# A minibinder against the minor tail protein

Target, the minor tail protein (possibly a single domain of it): MAGPTTNAEMRDRYERGLALTDGARGNVTTDAPANGADTVVTEDADAHVVTADGTNTVDLSSAAAEGREVTVVHDGGANTPTLSFTDADFVGTGPSNITTQGATATVLNIDGTASGWVVVATGSA

Starting binder, 67 residues: SPFEAFLRLLRGRSPRLTPIVERLLDAYPESRARAANPAASPNAPLLSEEKQEKIRERLRKVVEREQ

In silico complex, binder last:
Amino acid sequence: MAGPTTNAEMRDRYERGLALTDGARGNVTTDAPANGADTVVTEDADAHVVTADGTNTVDLSSAAAEGREVTVVHDGGANTPTLSFTDADFVGTGPSNITTQGATATVLNIDGTASGWVVVATGSA
Amino acid sequence: SPFEAFLRLLRGRSPRLTPIVERLLDAYPESRARAANPAASPNAPLLSEEKQEKIRERLRKVVEREQ
């Protein structure tokens, strides 16, 4: 049944499907980390889609390059699935935790350093 | 605003930074719209005044390293 309660899931599935079939959108990586484990954004990811388990911290260190933009996507999960960010990675503070399937945060590295990330967009489910 | 003016000044002066500056300018209008709406005053803008200052300083350092 494709109802309003699955709209965020349907949108997320469509976005992932388009990314897998359309090379012009860049690299989409996925991860399903163990409960509480970090989820690592690889150096070539444009989007990182996570099926969370408990609270998973997004590790941006490998992706840090001047001008790099990454969209982190919550794809549901288990055990109050939550994507967390490390404020020290950001100029100022990072985004709020992402707790809803389909919600996103888009981050941009402005100087190529591990602490040069800035939130440039957020998306709700 | 001083932040937006600074970003516009950098645009075109540093080909390296132009994409970053343009992306930040795209993000800034959302904060401006919220600040102009009294009903939205409880919500913090995406780029607070403190973040804008820190971003300016970070970008200034990048420009200084080019020379």

The starting binder lay across a strand-and-loop surface of the target, where hydrophobic V91, L108, I110, V118 and V120 were bordered by acidic E66, E69 and D111. The binder's helix 2 covered the side around E69 and L108, and its helix 3 the side around V91 and D111.

All structures and binding effects described here were computed, not measured. Each step mutated the incumbent, the best design up to that point, and was compared with it.

## Step 1: P2E, E30A, K51M, K54E

Binder P2 (helix 1) and E30 (helix 2) had no steady target contact. In helix 3, K51 lay against target T93 and hydrogen-bonded to its backbone, while K54 grazed target V91 and G92. With these mutations, the complex was predicted to be far more stable, and the variant became the incumbent.

E2 and A30 remained off the interface. M51 packed against target V91 and G92, and E54 against V91. The binder's loop also engaged, with the N43 backbone hydrogen-bonding to target T122 and P45 resting on target V119 and V120. Methionine plausibly suited this nonpolar patch better than lysine, though no mutation could be credited alone.

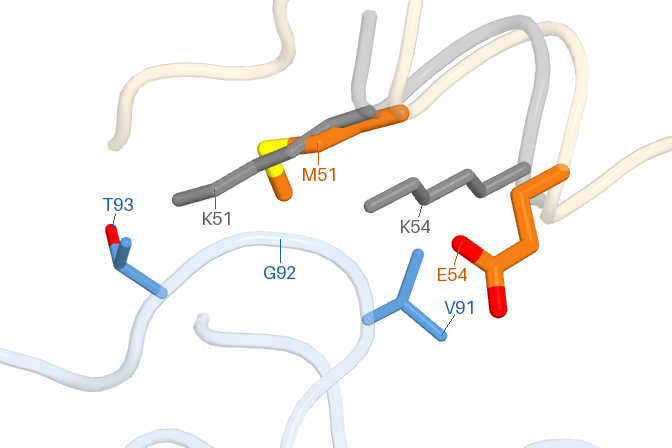
K51M and K54E beside target V91, G92 and T93, with old side chains in gray, new ones in orange and target residues in blue. Throughout, dashed lines are the polar contacts of just the one model drawn; the discussion ignores those that don't recur across predictions.

## Step 2: R16S, N37D

Binder R16, in helix 2, formed a salt bridge with target E66, and loop residue N37 had no steady contact. The computed outcome was no real change in binding, so the incumbent stayed.

S16 only brushed target E66, D37 made no contact, and the binder's own E66 came near the target's E66. The salt bridge appeared dispensable, as exposed ones often are.

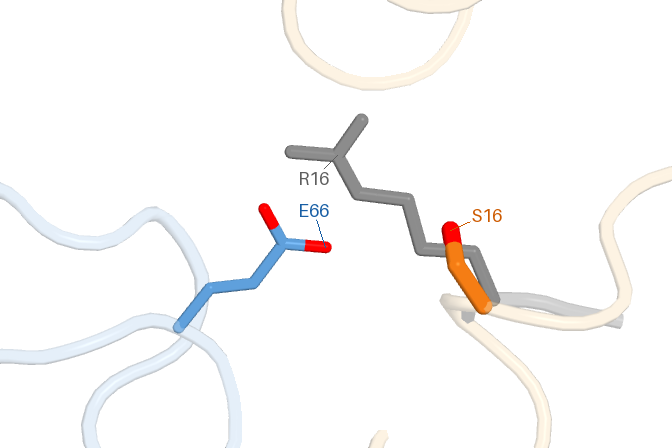
R16S beside target E66.

## Step 3: R23E, N43V

Binder R23, in helix 2, lay over target E69, L108 and V120 and formed a salt bridge with E69. Loop residue N43 hydrogen-bonded to target T122 and S124. For this variant, binding was expected to be far weaker than the incumbent's.

The pose shifted. E23 still touched target L108 but put a negative charge beside E69, while V43 and P45 lost hold of the target. Charge repulsion and the loop's release could both have contributed.

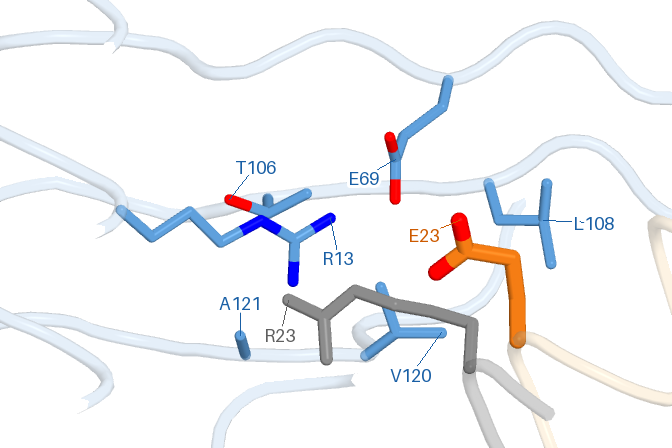
R23E among target E69, L108 and V120.

## Step 4: P45L, R58N

Binder P45, in the loop, rested on target V119, V120 and A121. R58, in helix 3, lay against target V91 and I110, paired with D111 and hydrogen-bonded to T113 and S115. In the prediction, the mutations strongly disfavored complex formation.

No reliable pose emerged. Asparagine is neutral and probably too short to reproduce the arginine's network, though losing the rigid proline may also have mattered.

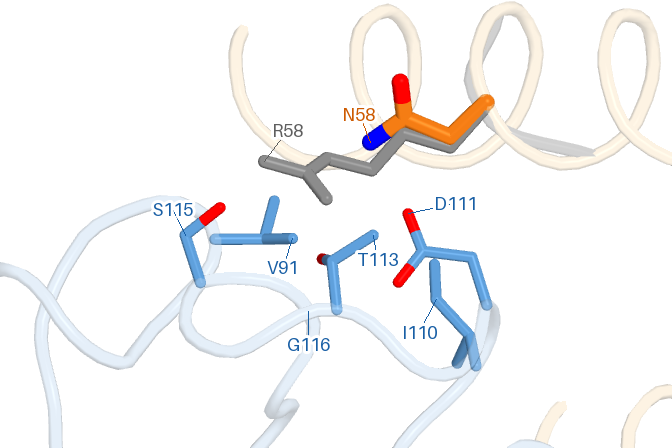
R58N overlaid on the earlier pose, near target D111, T113 and S115.

## Step 5: R23N, E54W

Binder R23 held the salt bridge to target E69, and E54 lay against target V91. This variant was modelled to bind much more loosely.

Its placement on the target was uncertain. Asparagine would give up the charge pairing even without adding repulsion, and tryptophan may have been too bulky beside V91.

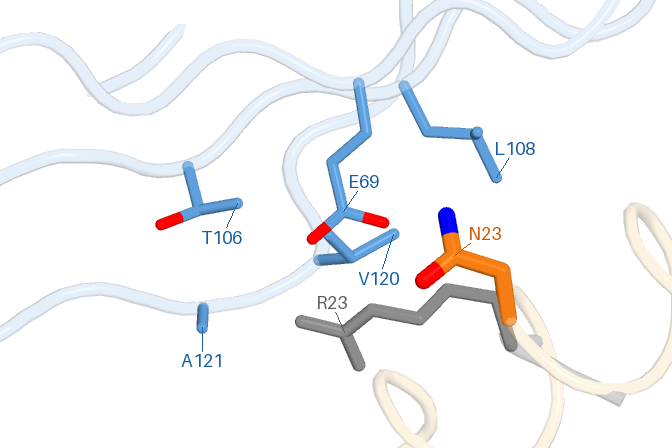
R23N overlaid on the earlier pose, near target E69, L108 and V120.

## Step 6: P45A, V62S

Binder P45 covered target V119 to A121, and V62, in helix 3, touched target D111. Put simply, the mutations made the binder stick less tightly in the prediction.

A45 had no steady contact, while S62 hydrogen-bonded to target E66. The new bond apparently did not make up for the packing lost with two smaller side chains.

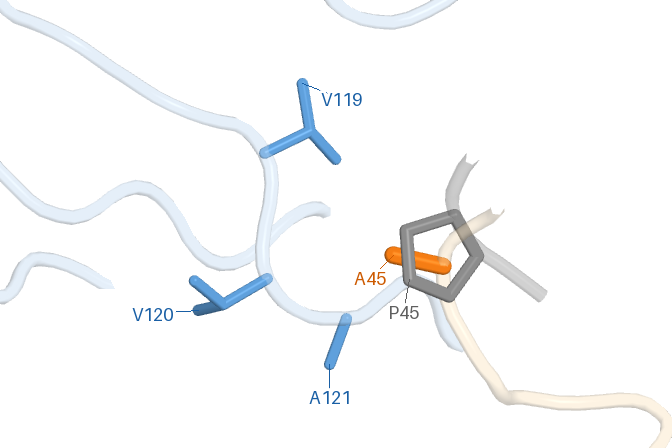
P45A beside target V119, V120 and A121.

## Step 7: L24M, A44N, I55L, V62N

Binder L24 (helix 2) touched target L108, and A44 (loop) grazed T122. In helix 3, I55 sat on target I110 and V118, and V62 on D111. With these mutations, the complex was predicted to be far less stable.

The binder found no dependable pose. L24M and I55L preserved hydrophobicity but changed shape, which can matter in a close fit. The new asparagines could equally have been responsible.

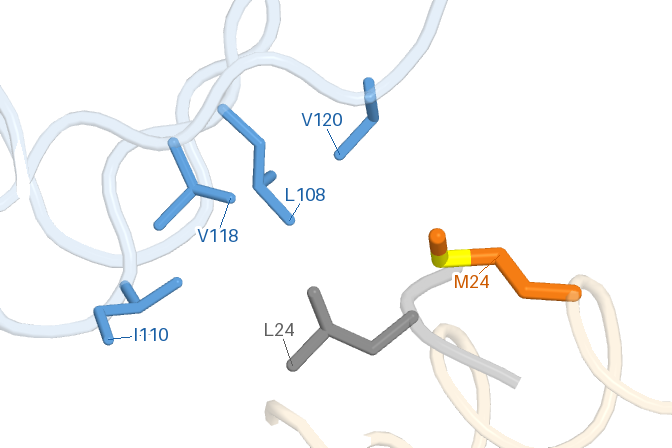
L24M overlaid on the earlier pose, near target L108, I110, V118 and V120.

## Step 8: L17A, R58M

Binder L17, in helix 2, only brushed target E66, whereas R58 bonded to target D111, T113 and S115. The computed outcome was a large loss of binding.

The pose was unresolved. Methionine offers much of arginine's reach without its charge or hydrogen-bond donors, suggesting that packing alone was insufficient at 58. L17A may also have loosened the binder's fold.

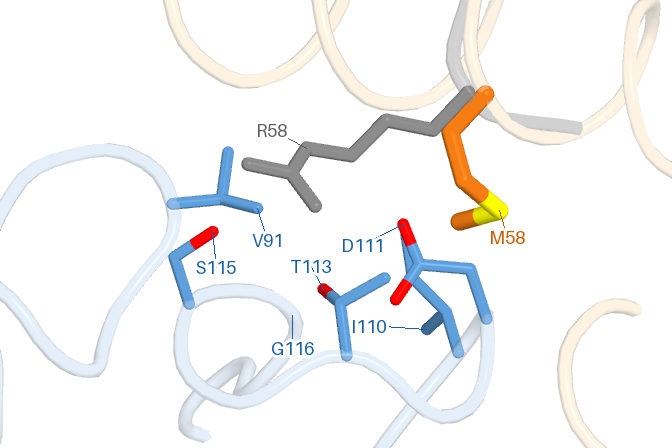
R58M overlaid on the earlier pose, near target I110, D111, T113 and S115.

## Step 9: N43D, L46T, M51A, E54K

In the binder's loop, N43 hydrogen-bonded to target T122 and S124, and L46 had no steady contact. M51 packed against target V91 and G92, and E54 against V91. Binding of this variant was expected to be far weaker than the incumbent's.

D43 kept the hydrogen bonds and engaged target S124 more closely, and T46 stayed off the interface. A51 and K54 merely skimmed target V91 and G92, although I55 now reached V91. Thinner packing on this patch was a plausible cause, consistent with step 1.

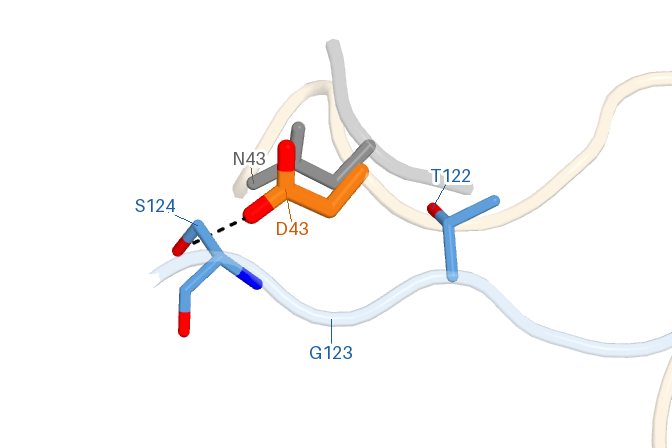
N43D beside target T122, G123 and S124.

## Step 10: L24Y, A44R

Binder L24 rested on target L108, and A44 made slight contact with target T122. The model indicated that these mutations strongly disfavored complex formation.

No convincing pose was found. Both replacements were larger, so crowding of the interface or the binder's own fold was a possible explanation.

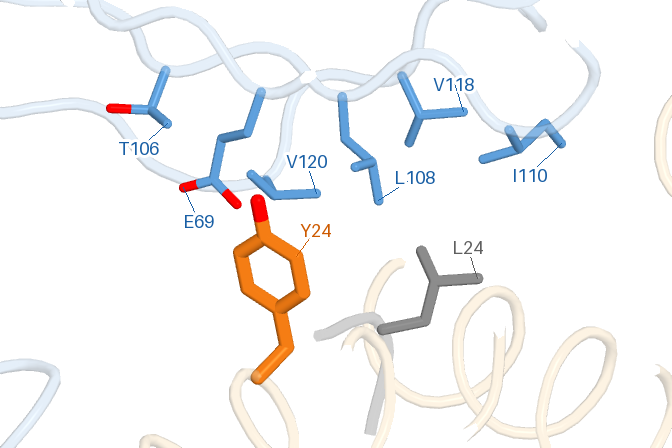
L24Y overlaid on the earlier pose, near target L108, I110, V118 and V120.

## Step 11: R23E, M51F, I55V, V62N

Binder R23 paired with target E69. Along helix 3, M51 touched target V91 and G92, I55 touched I110 and V118, and V62 touched D111. This variant was modelled to bind much more loosely.

It could not be placed with confidence. R23E again removed the positive partner for target E69, but three helix 3 contacts were altered too, so the cause stayed open.

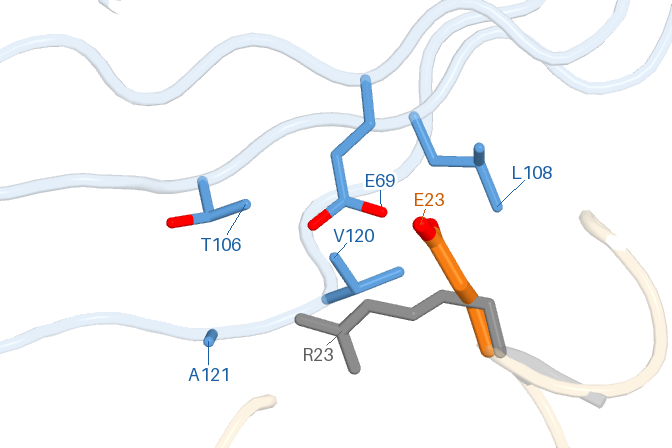
R23E overlaid on the earlier pose, near target E69, L108 and V120.

## Step 12: P19Y, D26V

Binder P19 and D26, both in helix 2, had no steady target contact. The mutations made the binder stick more tightly in the prediction, and the variant became the incumbent.

Y19 hydrogen-bonded to target E69 and packed against E69 and L108, while V26 stayed off the interface. Binder R65 gained a salt bridge to target E66 and a hydrogen bond to the D111 backbone. In exchange, R16 lost its salt bridge, R23 left target V120, L24 left target L108, and the two E66 residues drew close.

Tyrosine's ring and hydroxyl plausibly suited this boundary between nonpolar and acidic surface. Removing a helical proline or a negative charge may also have helped.

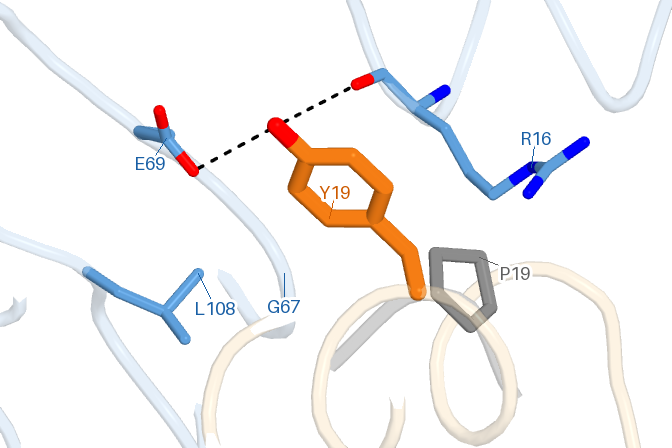
P19Y near target G67, E69 and L108, with the old binder overlaid on the new pose.

## Step 13: P15R, R23L, M51Y, V62A

Binder P15, in helix 2, grazed target E15, and R23 paired with target E69 while touching L108. M51 lay on target V91 and G92, and V62 on D111. With these mutations, the complex was predicted to be far less stable.

No trustworthy pose resulted. Leucine at 23 could offer packing but no salt bridge, and an aromatic ring at 51 may have fitted less easily than flexible methionine. Neither effect was isolated.

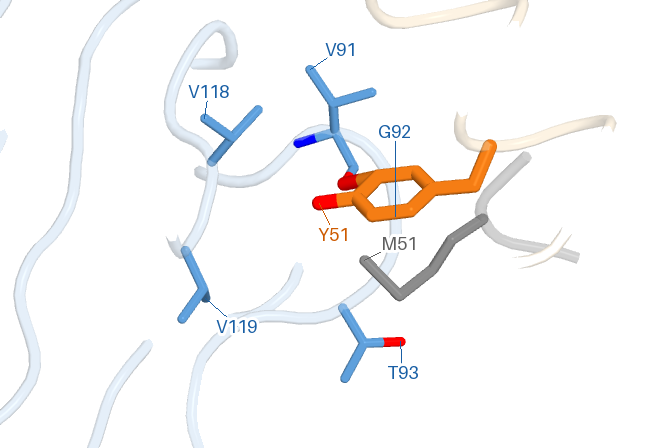
M51Y beside target V91, G92 and V118.

## Step 14: R16D, Y19R

Binder R16 now only packed against target E66, while Y19 hydrogen-bonded to target E69 and covered L108. The computed outcome was no real change in binding, and the incumbent was retained.

D16 sat against target E66 despite their like charges, and R19 only skimmed target E66 and G67. Binder R23 regained target V120, and L24 regained L108. That recovered packing may have offset the tyrosine's contacts, so Y19 did not appear essential.

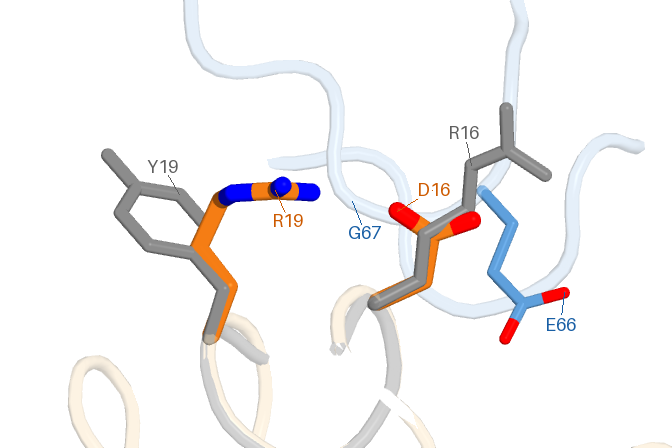
Y19R and R16D near target E66 and G67, with the old binder overlaid on the new pose.

## Step 15: R16E, Y19A, A27T, R58N

In the binder's helix 2, R16 touched target E66, Y19 touched E69 and L108, and A27 touched V120. R58 bonded to target D111, T113 and S115. For this variant, binding was expected to be far weaker than the incumbent's.

The pose was indeterminate. Since positions 16 and 19 had tolerated change, losing R58 was the likeliest cause, though a branched threonine at 27 could have added to it.

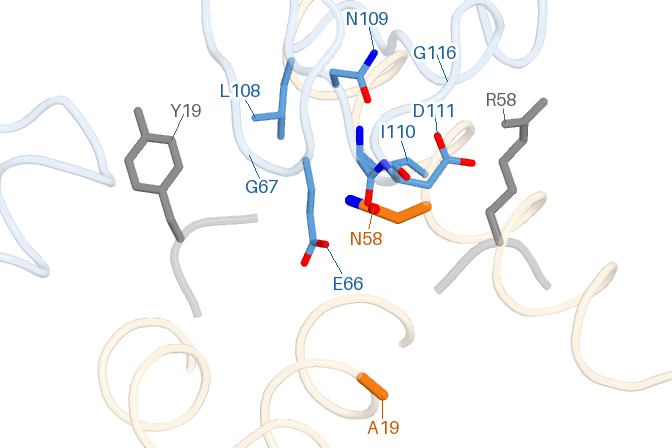
R58N and Y19A overlaid on the earlier pose, near target G67, L108, I110 and D111.

## Step 16: E54L, I55L

Binder E54 lay against target V91, and I55 against target I110 and V118. In the prediction, the mutations strongly disfavored complex formation.

L54 barely reached target V91 and G92, and L55 kept V118 but traded I110 for V91. Binder M51 moved from target G92 toward V118, Y19 lost its packing on E69, and R23 and L24 regained V120 and L108. Isoleucine's shape or the charge at 54 may have mattered, but these modest rearrangements did not explain so large a loss.

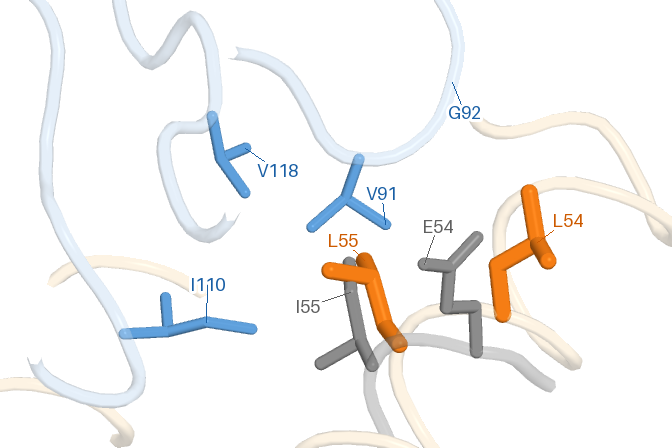
I55L and E54L among target V91, G92, I110 and V118.

## Step 17: R58M, L59M

Binder R58 held its network with target D111, T113 and S115, and neighboring L59 rested on target I110. This variant was modelled to bind much more loosely.

No settled pose emerged, as with every earlier replacement of R58. That recurrence across different accompanying mutations pointed to the arginine's polar tip, leaving the effect of L59M unknown.

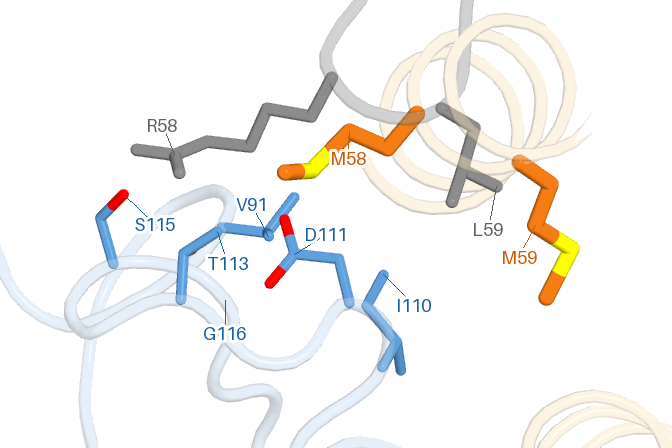
R58M and L59M beside target I110, D111, T113 and S115.

## Step 18: R16E, L17I, A27P, L47F

Binder R16 packed against target E66, which L17 only brushed. A27 sat on target V120, and loop residue L47 grazed V118. Put simply, the mutations made the binder stick far less tightly in the prediction.

The pose shifted. E16 lay against like-charged target E66, I17 still just brushed it, and P27 lost contact. F47 packed on target V118, and R23 and L24 regained V120 and L108. However, binder N43 lost its bond to target T122, P45 left V120, and L59 left I110. Since an acid at 16 had been tolerated, proline distorting helix 2 or phenylalanine displacing the loop seemed likelier causes.

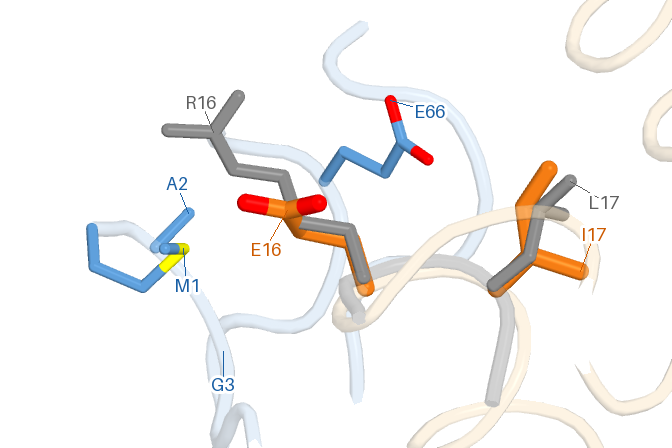
R16E and L17I near target E66, with the old binder overlaid on the new pose.

## The resulting design

The best design came from step 12 and carried P2E, P19Y, D26V, E30A, K51M and K54E. It was predicted to bind far better than the starting binder, with a confidently modelled interface.

Final binder: SEFEAFLRLLRGRSPRLTYIVERLLVAYPASRARAANPAASPNAPLLSEEMQEEIRERLRKVVEREQ

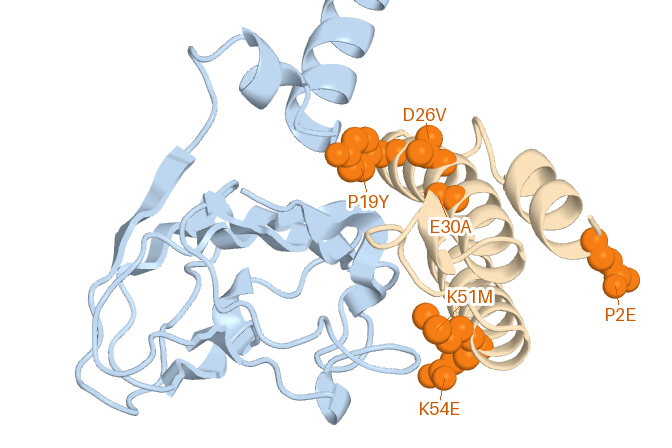
The whole final complex, with the target in pale blue, the binder in pale orange and side chains that differ from the start as orange spheres.

## What this target wants

The predictions favored two arginines on the binder: R58 facing target D111, T113 and S115, and R23 facing target E69. Every variant lacking either was predicted to bind far worse, although each also carried other mutations.

Between them, the predictions favored closely fitted nonpolar side chains: binder I20, I55 and L59 around target I110, M51 on V91 and G92, and a small A27 on V120. The best design also kept E54 against target V91, V62 against D111, and the loop's N43 and P45 along V119 to T122. Tyrosine at binder position 19 was favored but replaceable, and position 16 tolerated serine or aspartate in the combinations tried.

The predictions argued against neutral or acidic replacements for either arginine. More tentatively, they disfavored alanine or aromatics at 51, proline at 27, and replacing L24, P45, E54, I55 or V62, even where the substitution looked conservative.